# Minibinder edits against a Pyrobaculum PaREP1/PaREP8 family protein

Target sequence: MTTHGFVRAGDVLRAAAIAQSRGGEVDFWTLYRLWGTYAVAVLEAAQLWGVLKWAREDDPKARVAYRLAPRGAALLRSAEIRCSVDAYALRGRIRLLTPFGALEVPLDPGHLLSAAYKLAEGCGASPRELYAEVKAVAERAAKAARGLEKWLLG

Starting design: SLFDLKNEDKITISDLIKMLKKAFKMLNEVDEKEEEVKESGEGSEEIMKQLDKLEISLAKSWKEAYHLLRKKMREAWAKQ

Backbone model:
């Protein structure tokens, strides 16, 4: 379980980057789909650090959304936030290393496509392009794992 | 308020996530209806006024449930 005091600084910057990619605002549900309840902790830390602010808190029609604050924009200019994926494999399962955490998926097109859609949502990128990258890293990981297994068993 | 939040100690984090999901879905439905009304005709002032009132009420209910969720999460974290 993640807590307020255990929020990674990189995750706060990631939330800011997502807000920036969406025109300067991000709603709770977008981050919840990526992080689950950890998103609550990230948003608490982001507000405490002055990176994100409630969008129009005094507006009776405002939804729960967060606006990128000037300090958050400044921090992003000095940081390199990337939408990247790496992978390794064991026994037919692929562990994808994403900016939003690790995902374990079977090596098959349906699960890899689903993972690519989740990553694309968080990164503001094309699911088609990310699927190609996800598939490529997953297949390389699976090949490497088979080679290592063969060596160890031989 | 759309949600009954009187008995805070008995409301779980899971309950609040469900409430937020419901409120978010309803807010999206209001947005969709507003677009339909705008596309179909500009003489629908009464309908737009009623949608506006509904949106304000839903946004208020959403904010109340979300603030309780934040409180519950802080409490859960403190017990770790």
């Amino acid at each position: 379980m993640t807590t307020h005091g255990f929020v990674r600084a990189g995750d706060v910057l990631r939330a800011a980057a997502i807000a920036q990619s969406r025109g300067g605002e991000v709603d709770f549900w977008t981050l919840y789909r990526l992080w689950g309840t950890y998103a609550v902790a990230v948003l608490e830390a982001a507000q405490l650090w002055g990176v994100l602010k409630w969008a129009r808190e005094d507006d009776p029609k405002a939804r729960v959304a967060y606006r990128l604050a000037p300090r958050g924009a400044a921090l992003l200019r000095s940081a390199e936030i990337r939408c990247s994926v790496d992978a390794y494999a064991l026994r037919g399962r692929i562990r994808l290393l994403t900016p939003f955490g690790a995902l374990e998926v079977p090596l098959d097109p349906g699960h890899l496509l689903s993972a690519a859609y989740k990553l694309a949502e968080g990164c503001g990128a094309s699911p088609r392009e990310l699927y190609a990258e996800v598939k490529a890293v997953a297949e390389r990981a699976a090949k490497a794992a088979r080679g290592l297994e063969k060596w160890l068993l031989g | 308020s759309l949600f009954d939040l009187k008995n805070e100690d008995k409301i779980t984090i899971s309950d609040l996530i469900k409430m937020l999901k419901k409120a978010f879905k309803m807010l999206n439905e209001v947005d969709e209806k507003e677009e339909e009304v705008k596309e179909s005709g500009e003489g629908s002032e009464e309908i737009m006024k009623q949608l506006d009132k509904l949106e304000i009420s839903l946004a208020k209910s959403w904010k109340e449930a979300y603030h309780l969720l934040r409180k519950k999460m802080r409490e859960a974290w403190a017990k770790q």

The target was an archaeal PaREP1/PaREP8 family protein from Pyrobaculum, and the binder was an 80-residue minibinder that met it with two helices. The site included aromatic side chains (target Phe28, Trp29, Tyr32, Trp54 and Tyr66), a helical surface at Thr37, Val40, Ala41 and Glu44, and a loop running through Asp59 to Val64.

All structures and binding effects here, however plausible, were computed and never measured. Each trial was compared with the parent, meaning the best design up to that point.

## Trial 1: I17R, E55Q and Y66I

Binder Ile17 lay against target Tyr32, and binder Glu55 against target Lys61. Binder Tyr66 contacted target Phe28, Trp54, Val64 and Tyr66, hydrogen bonding to the last. Together, I17R, E55Q and Y66I greatly weakened predicted binding. The variant had no reliable placement on the target. Losing a ring with so many neighbours was a plausible cause, but the three edits could not be separated.

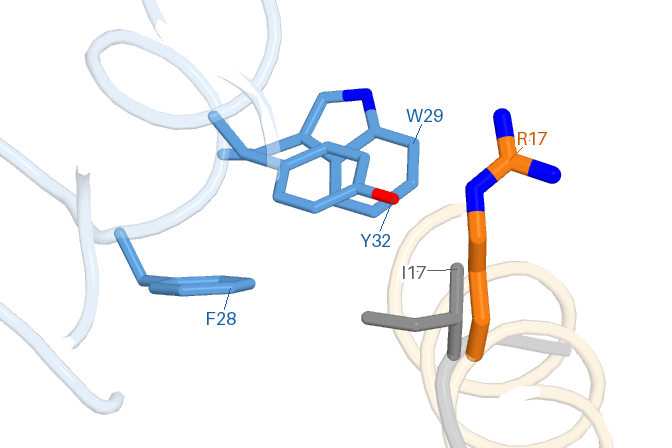
I17R overlaid on the parent's pose near target Phe28, Trp29 and Tyr32, with the old side chain gray, the new one orange and target residues blue. In every panel, a dashed line is a polar contact in that particular model; some don't hold up in repeat predictions, and the text doesn't count them.

## Trial 2: Y66I and Q80G

Y66I again replaced the binder ring beside target Phe28 and Trp54, while Q80G changed the terminal Gln80, which had no consistent contact. This variant's predicted binding was far weaker than the parent's, and its pose was uncertain. Because Gln80 lay outside the interface, suspicion fell on Y66I. A short, branched isoleucine probably could not cover the surface that the flat ring had.

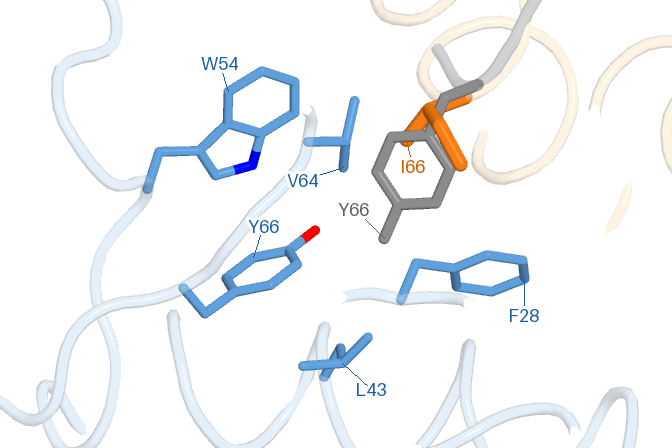
Y66I overlaid on the parent's pose among target Phe28, Trp54, Val64 and Tyr66.

## Trial 3: I17E, W62Y and M73L

Binder Ile17 touched target Tyr32, binder Trp62 rested on target Phe28, Arg63 and Val64, and binder Met73 covered target Thr37 and Val40. According to the model, I17E, W62Y and M73L together likely enhanced binding by a large margin, and the variant became the parent.

Glu17 still lay against target Tyr32 and now also hydrogen bonded to it. Tyr62 kept target Arg63 and Val64 but not Phe28, and Leu73 kept both of methionine's partners. Binder Arg74 also settled against target Glu44, while binder Leu69 left target Val40. The new hydrogen bond may have helped, though no edit could be credited individually.

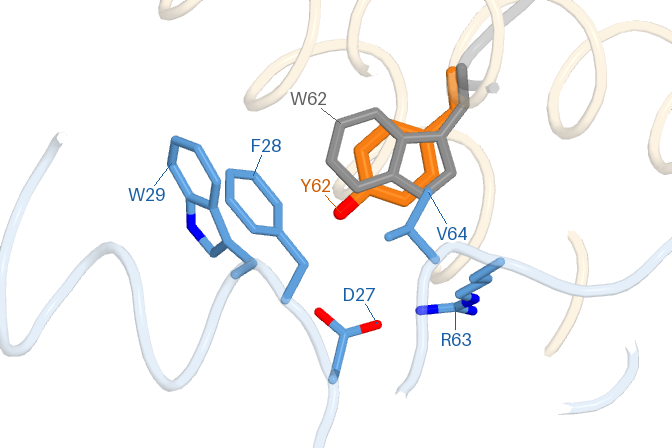
W62Y beside target Asp27, Phe28, Trp29, Arg63 and Val64.

## Trial 4: E17Q

E17Q was examined alone, putting an amide in place of the binder carboxylate that bonded to target Tyr32. Predicted binding was sharply diminished, and no dependable pose emerged. Glutamine is about the size of glutamate and can also hydrogen bond, so the negative charge seemed to matter, perhaps because a carboxylate accepts a stronger bond from a tyrosine hydroxyl.

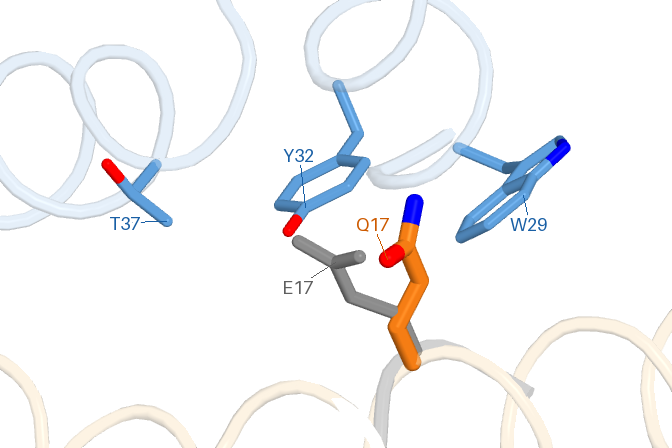
E17Q overlaid on the parent's pose near target Trp29, Tyr32 and Thr37.

## Trial 5: N28D and I56M

Binder Asn28 hydrogen bonded to target Arg63, and binder Ile56 sat against target Pro60 and Lys61. N28D and I56M kept predicted binding about steady, so the parent stayed. Asp28 formed a salt bridge with Arg63, and Met56 touched the same two residues as isoleucine. Binder Asp31 already paired with that arginine, which may have left little for a second acid to add.

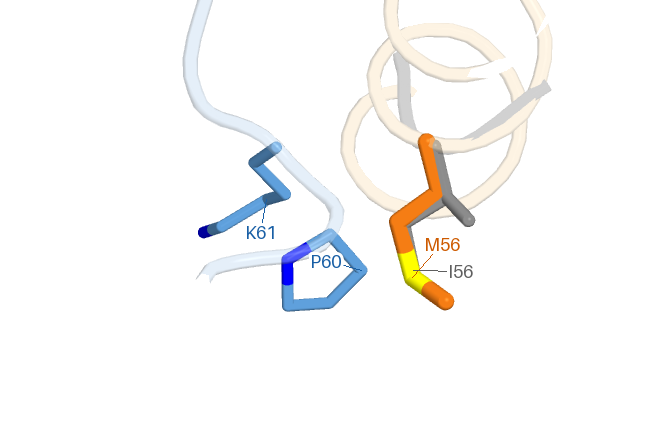
I56M beside target Pro60 and Lys61.

## Trial 6: K21P

Binder Lys21, in the first helix, leaned on target Trp29. What K21P did to predicted binding was weaken it. Pro21 still reached Trp29, but neighbouring binder Leu20 no longer did. Proline lacks the backbone NH that a helix uses for hydrogen bonding, so a local distortion was the likely reason.

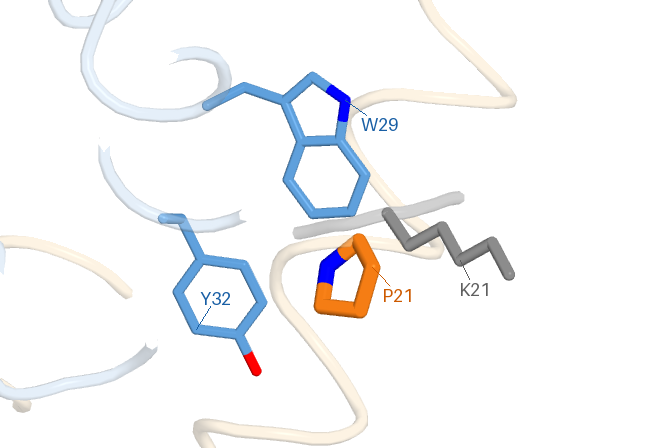
K21P beside target Trp29 and Tyr32.

## Trial 7: I56P and K63Q

Binder Ile56 contacted target Pro60 and Lys61, and binder Lys63 hydrogen bonded to the backbone of target Asp59 and Ala62. The pair I56P and K63Q greatly weakened modelled binding.

Pro56 retained only Lys61. Gln63 kept the bond to Ala62 and touched target Val64, but lost the bond to Asp59, while binder Arg70 gained contact with target Trp54. Both edits loosened the hold on the target loop, and the proline may also have bent the second helix. Either could have been responsible.

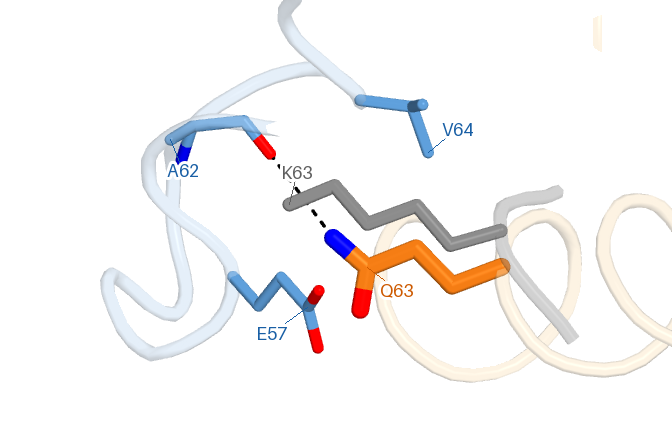
K63Q, with the parent overlaid on the variant, near target Glu57, Ala62 and Val64.

## Trial 8: I56V

I56V trimmed one carbon from the binder side chain facing target Pro60 and Lys61. The variant's computed binding was roughly on par with the parent's, and it was not carried forward. Val56 kept both contacts, although binder Arg74 lost some contact with target Glu44. Together with the methionine variant, this suggested that position 56 accepted hydrophobic side chains of different sizes.

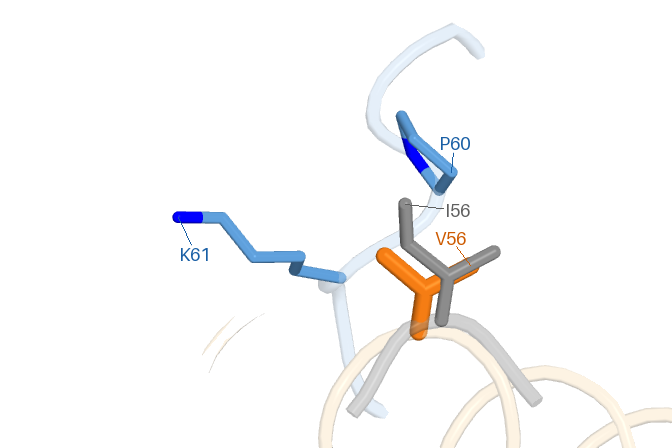
I56V beside target Pro60 and Lys61.

## Trial 9: E17Y and Y66H

Binder Glu17 bonded to target Tyr32, and binder Tyr66 lay among target Phe28, Trp54, Val64 and Tyr66. From what the model indicated, E17Y and Y66H likely diminished binding severely.

The binder moved to a different pose, with Tyr17 on target Trp151 and Leu152, and His66 on target Ala144 and Leu148. Removing the carboxylate and substituting a smaller, more polar ring had probably left too little to hold it at the original site.

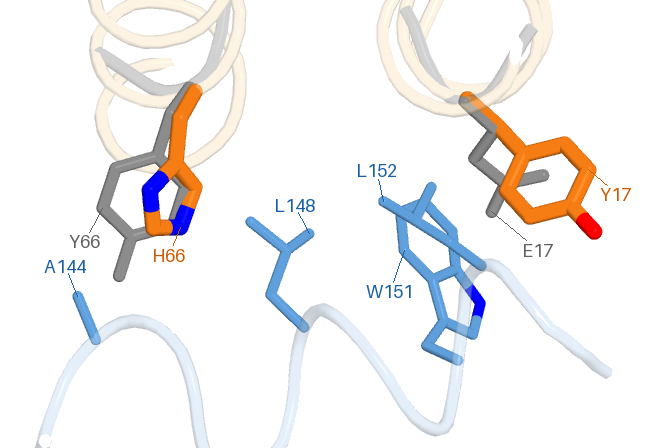
E17Y and Y66H, with the parent overlaid on the variant, near target Ala144, Leu148, Trp151 and Leu152.

## Trial 10: E55L

This trial examined E55L, at a binder glutamate that ran alongside target Lys61. Predicted binding was greatly reduced, and the binder could not be placed with any certainty. Glu55 had made no salt bridge, so its contacts did not fully explain the result. Its negative charge may still have suited the nearby lysine in a way that leucine could not.

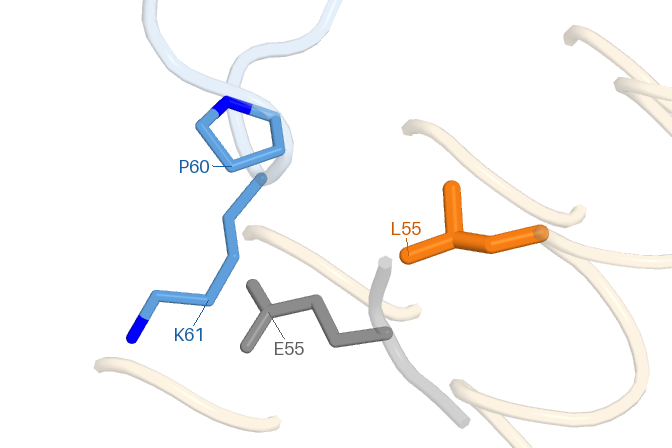
E55L overlaid on the parent's pose near target Pro60 and Lys61.

## Trial 11: K21E

K21E reversed the charge of the binder residue resting on target Trp29. It raised predicted binding and was carried into the new parent. Glu21 stayed against Trp29, and binder Leu69 gained contact with target Tyr32. These contacts offered no clear explanation. Glutamate, unlike proline, fits a helix well, and a more negative binder surface may have suited this site.

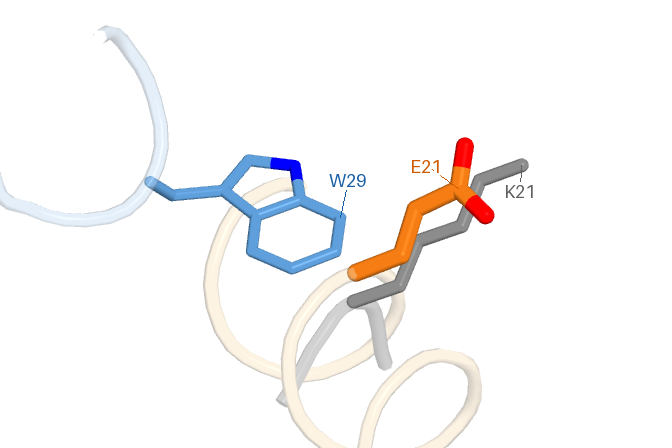
K21E beside target Trp29.

## Trial 12: L20I and Y66F

Binder Leu20 touched target Phe28 and Trp29. Binder Tyr66 contacted target Phe28, Trp54 and Val64 and hydrogen bonded to the target's own Tyr66. The predicted effect of L20I and Y66F was to strengthen binding, and both entered the parent.

Ile20 touched only Trp29. Phe66 kept Phe28, Trp54 and Val64 but lost target Tyr66 altogether. The hydroxyl was therefore apparently dispensable, and the six-membered ring, absent from the isoleucine and histidine variants, seemed to be what this hydrophobic patch needed. Which edit supplied the gain remained unknown.

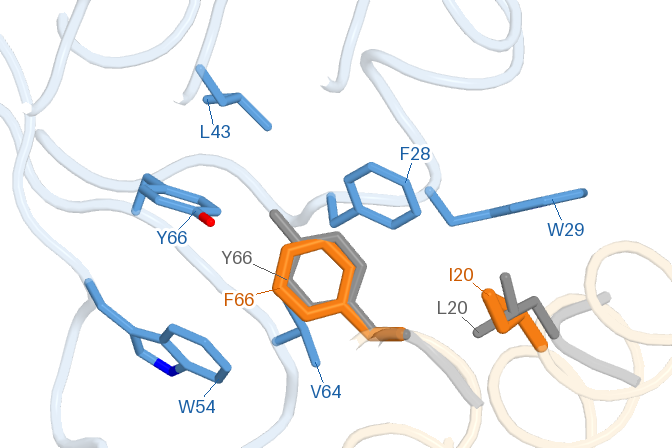
Y66F and L20I with target Phe28, Trp29, Trp54, Val64 and Tyr66.

## Trial 13: K63F

Binder Lys63 hydrogen bonded to the backbone of target Asp59 and Ala62 and lay against target Val64. K63F in the binder drastically weakened predicted binding, leaving no trustworthy pose. Phenylalanine cannot donate side-chain hydrogen bonds to backbone carbonyls, and its ring may have crowded the loop. The earlier glutamine variant, which kept just one of those bonds, was consistent with this reading.

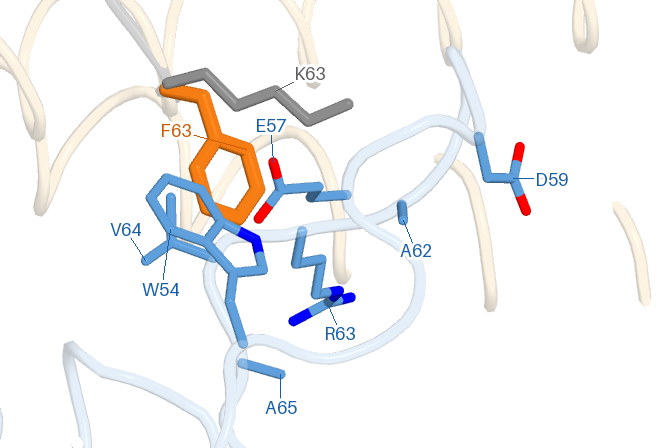
K63F overlaid on the parent's pose near target Asp59, Ala62, Arg63 and Val64.

## Trial 14: E21R, D31E and L73F

Binder Glu21 rested on target Trp29, binder Asp31 formed a salt bridge with target Arg63, and binder Leu73 covered target Thr37 and Val40. With E21R, D31E and L73F, predicted binding was much weaker than the parent's.

All three new residues kept the same partners, and binder Leu69, Arg70 and Trp77 gained contacts with target Val40, Glu44 and His4, respectively. However, target Asp27 lost its contacts with binder Phe24 and Tyr62, including a hydrogen bond that Tyr62 made in the parent. The longer side chains may have shifted the binder, or the return of positive charge at position 21 may have hurt.

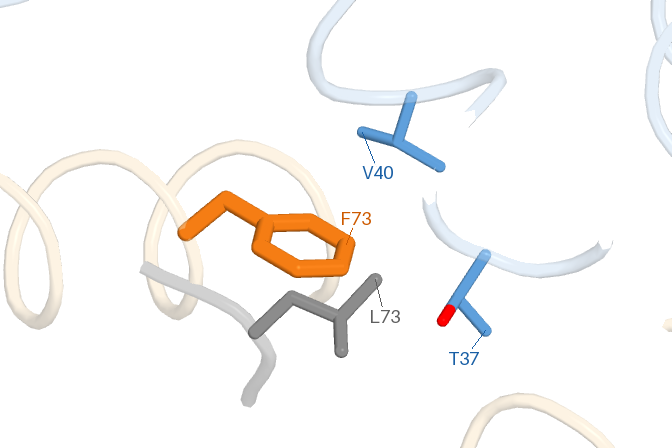
L73F beside target Thr37 and Val40.

## Trial 15: E17W

E17W put a bulky indole where binder Glu17 bonded to target Tyr32. The model suggested that it likely diminished binding greatly, and it gave no convincing pose. As with glutamine, the carboxylate was gone, and the extra aromatic surface apparently could not make up for it.

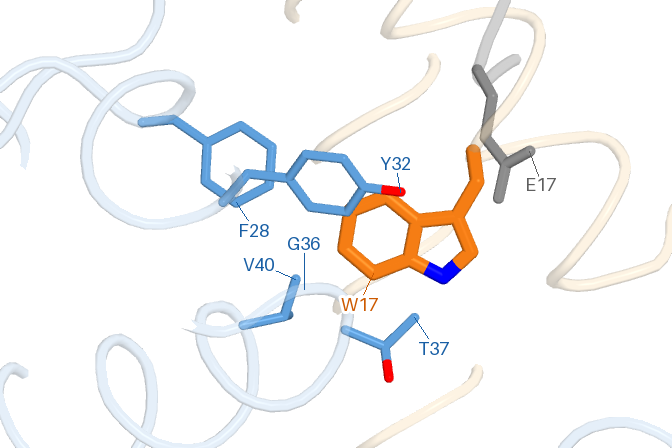
E17W overlaid on the parent's pose near target Phe28, Tyr32, Thr37 and Val40.

## Trial 16: D31L and A59V

D31L and A59V were examined together. Binder Asp31 paired with target Arg63, and binder Ala59 sat against target Lys61. Predicted binding fell steeply, and the binder's position was unresolved. Leucine could not form the salt bridge, and a branched valine may have been too large so near the loop. Their separate effects were unknown.

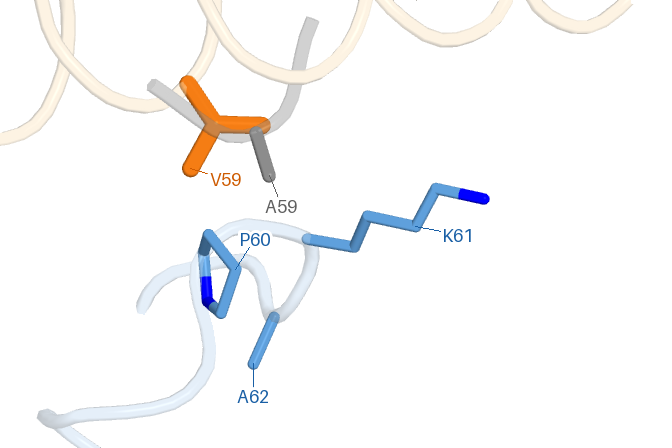
A59V overlaid on the parent's pose near target Pro60, Lys61 and Ala62.

## The final design

The best design overall came from trial 12 and carried I17E, L20I, K21E, W62Y, Y66F and M73L. Its interface was modelled with confidence, and its predicted binding was far stronger than that of the starting design.

Final sequence: SLFDLKNEDKITISDLEKMIEKAFKMLNEVDEKEEEVKESGEGSEEIMKQLDKLEISLAKSYKEAFHLLRKKLREAWAKQ

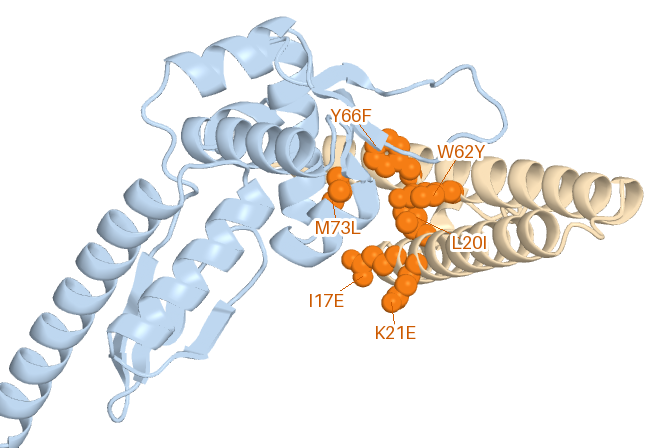
The final complex, with the target pale blue, the binder pale orange and side chains that differ from the start shown as orange spheres.

## What the target wants from a binder

The predictions favored a hydrophobic centre, with binder Phe66 on target Phe28, Trp54 and Val64. Beside it, binder Tyr62 lay on target Arg63 and Val64 and hydrogen bonded to target Asp27 and the Trp29 backbone. Binder Ile20 and Phe24 covered target Trp29, and binder Leu73 and Trp77 covered target Val40. None of these was tested by an edit made alone.

Around that centre, the predictions favored specific polar residues in the binder: glutamate at 17 for target Tyr32, glutamate at 21 by target Trp29, glutamate at 55 near target Lys61, and lysine at 63 for the target loop's backbone. The best design also kept salt bridges from binder Asp31, Asp52 and Arg74 to target Arg63, Lys61 and Glu44, respectively. Binder position 56 tolerated isoleucine, valine or methionine.

The changes to avoid, by these predictions, were proline within either helix, removal of the acid at 17, and hydrophobic replacements at 55 or 63. Variants with isoleucine or histidine at 66, phenylalanine at 73, or leucine at 31 with valine at 59 also fared poorly, although each came with other edits.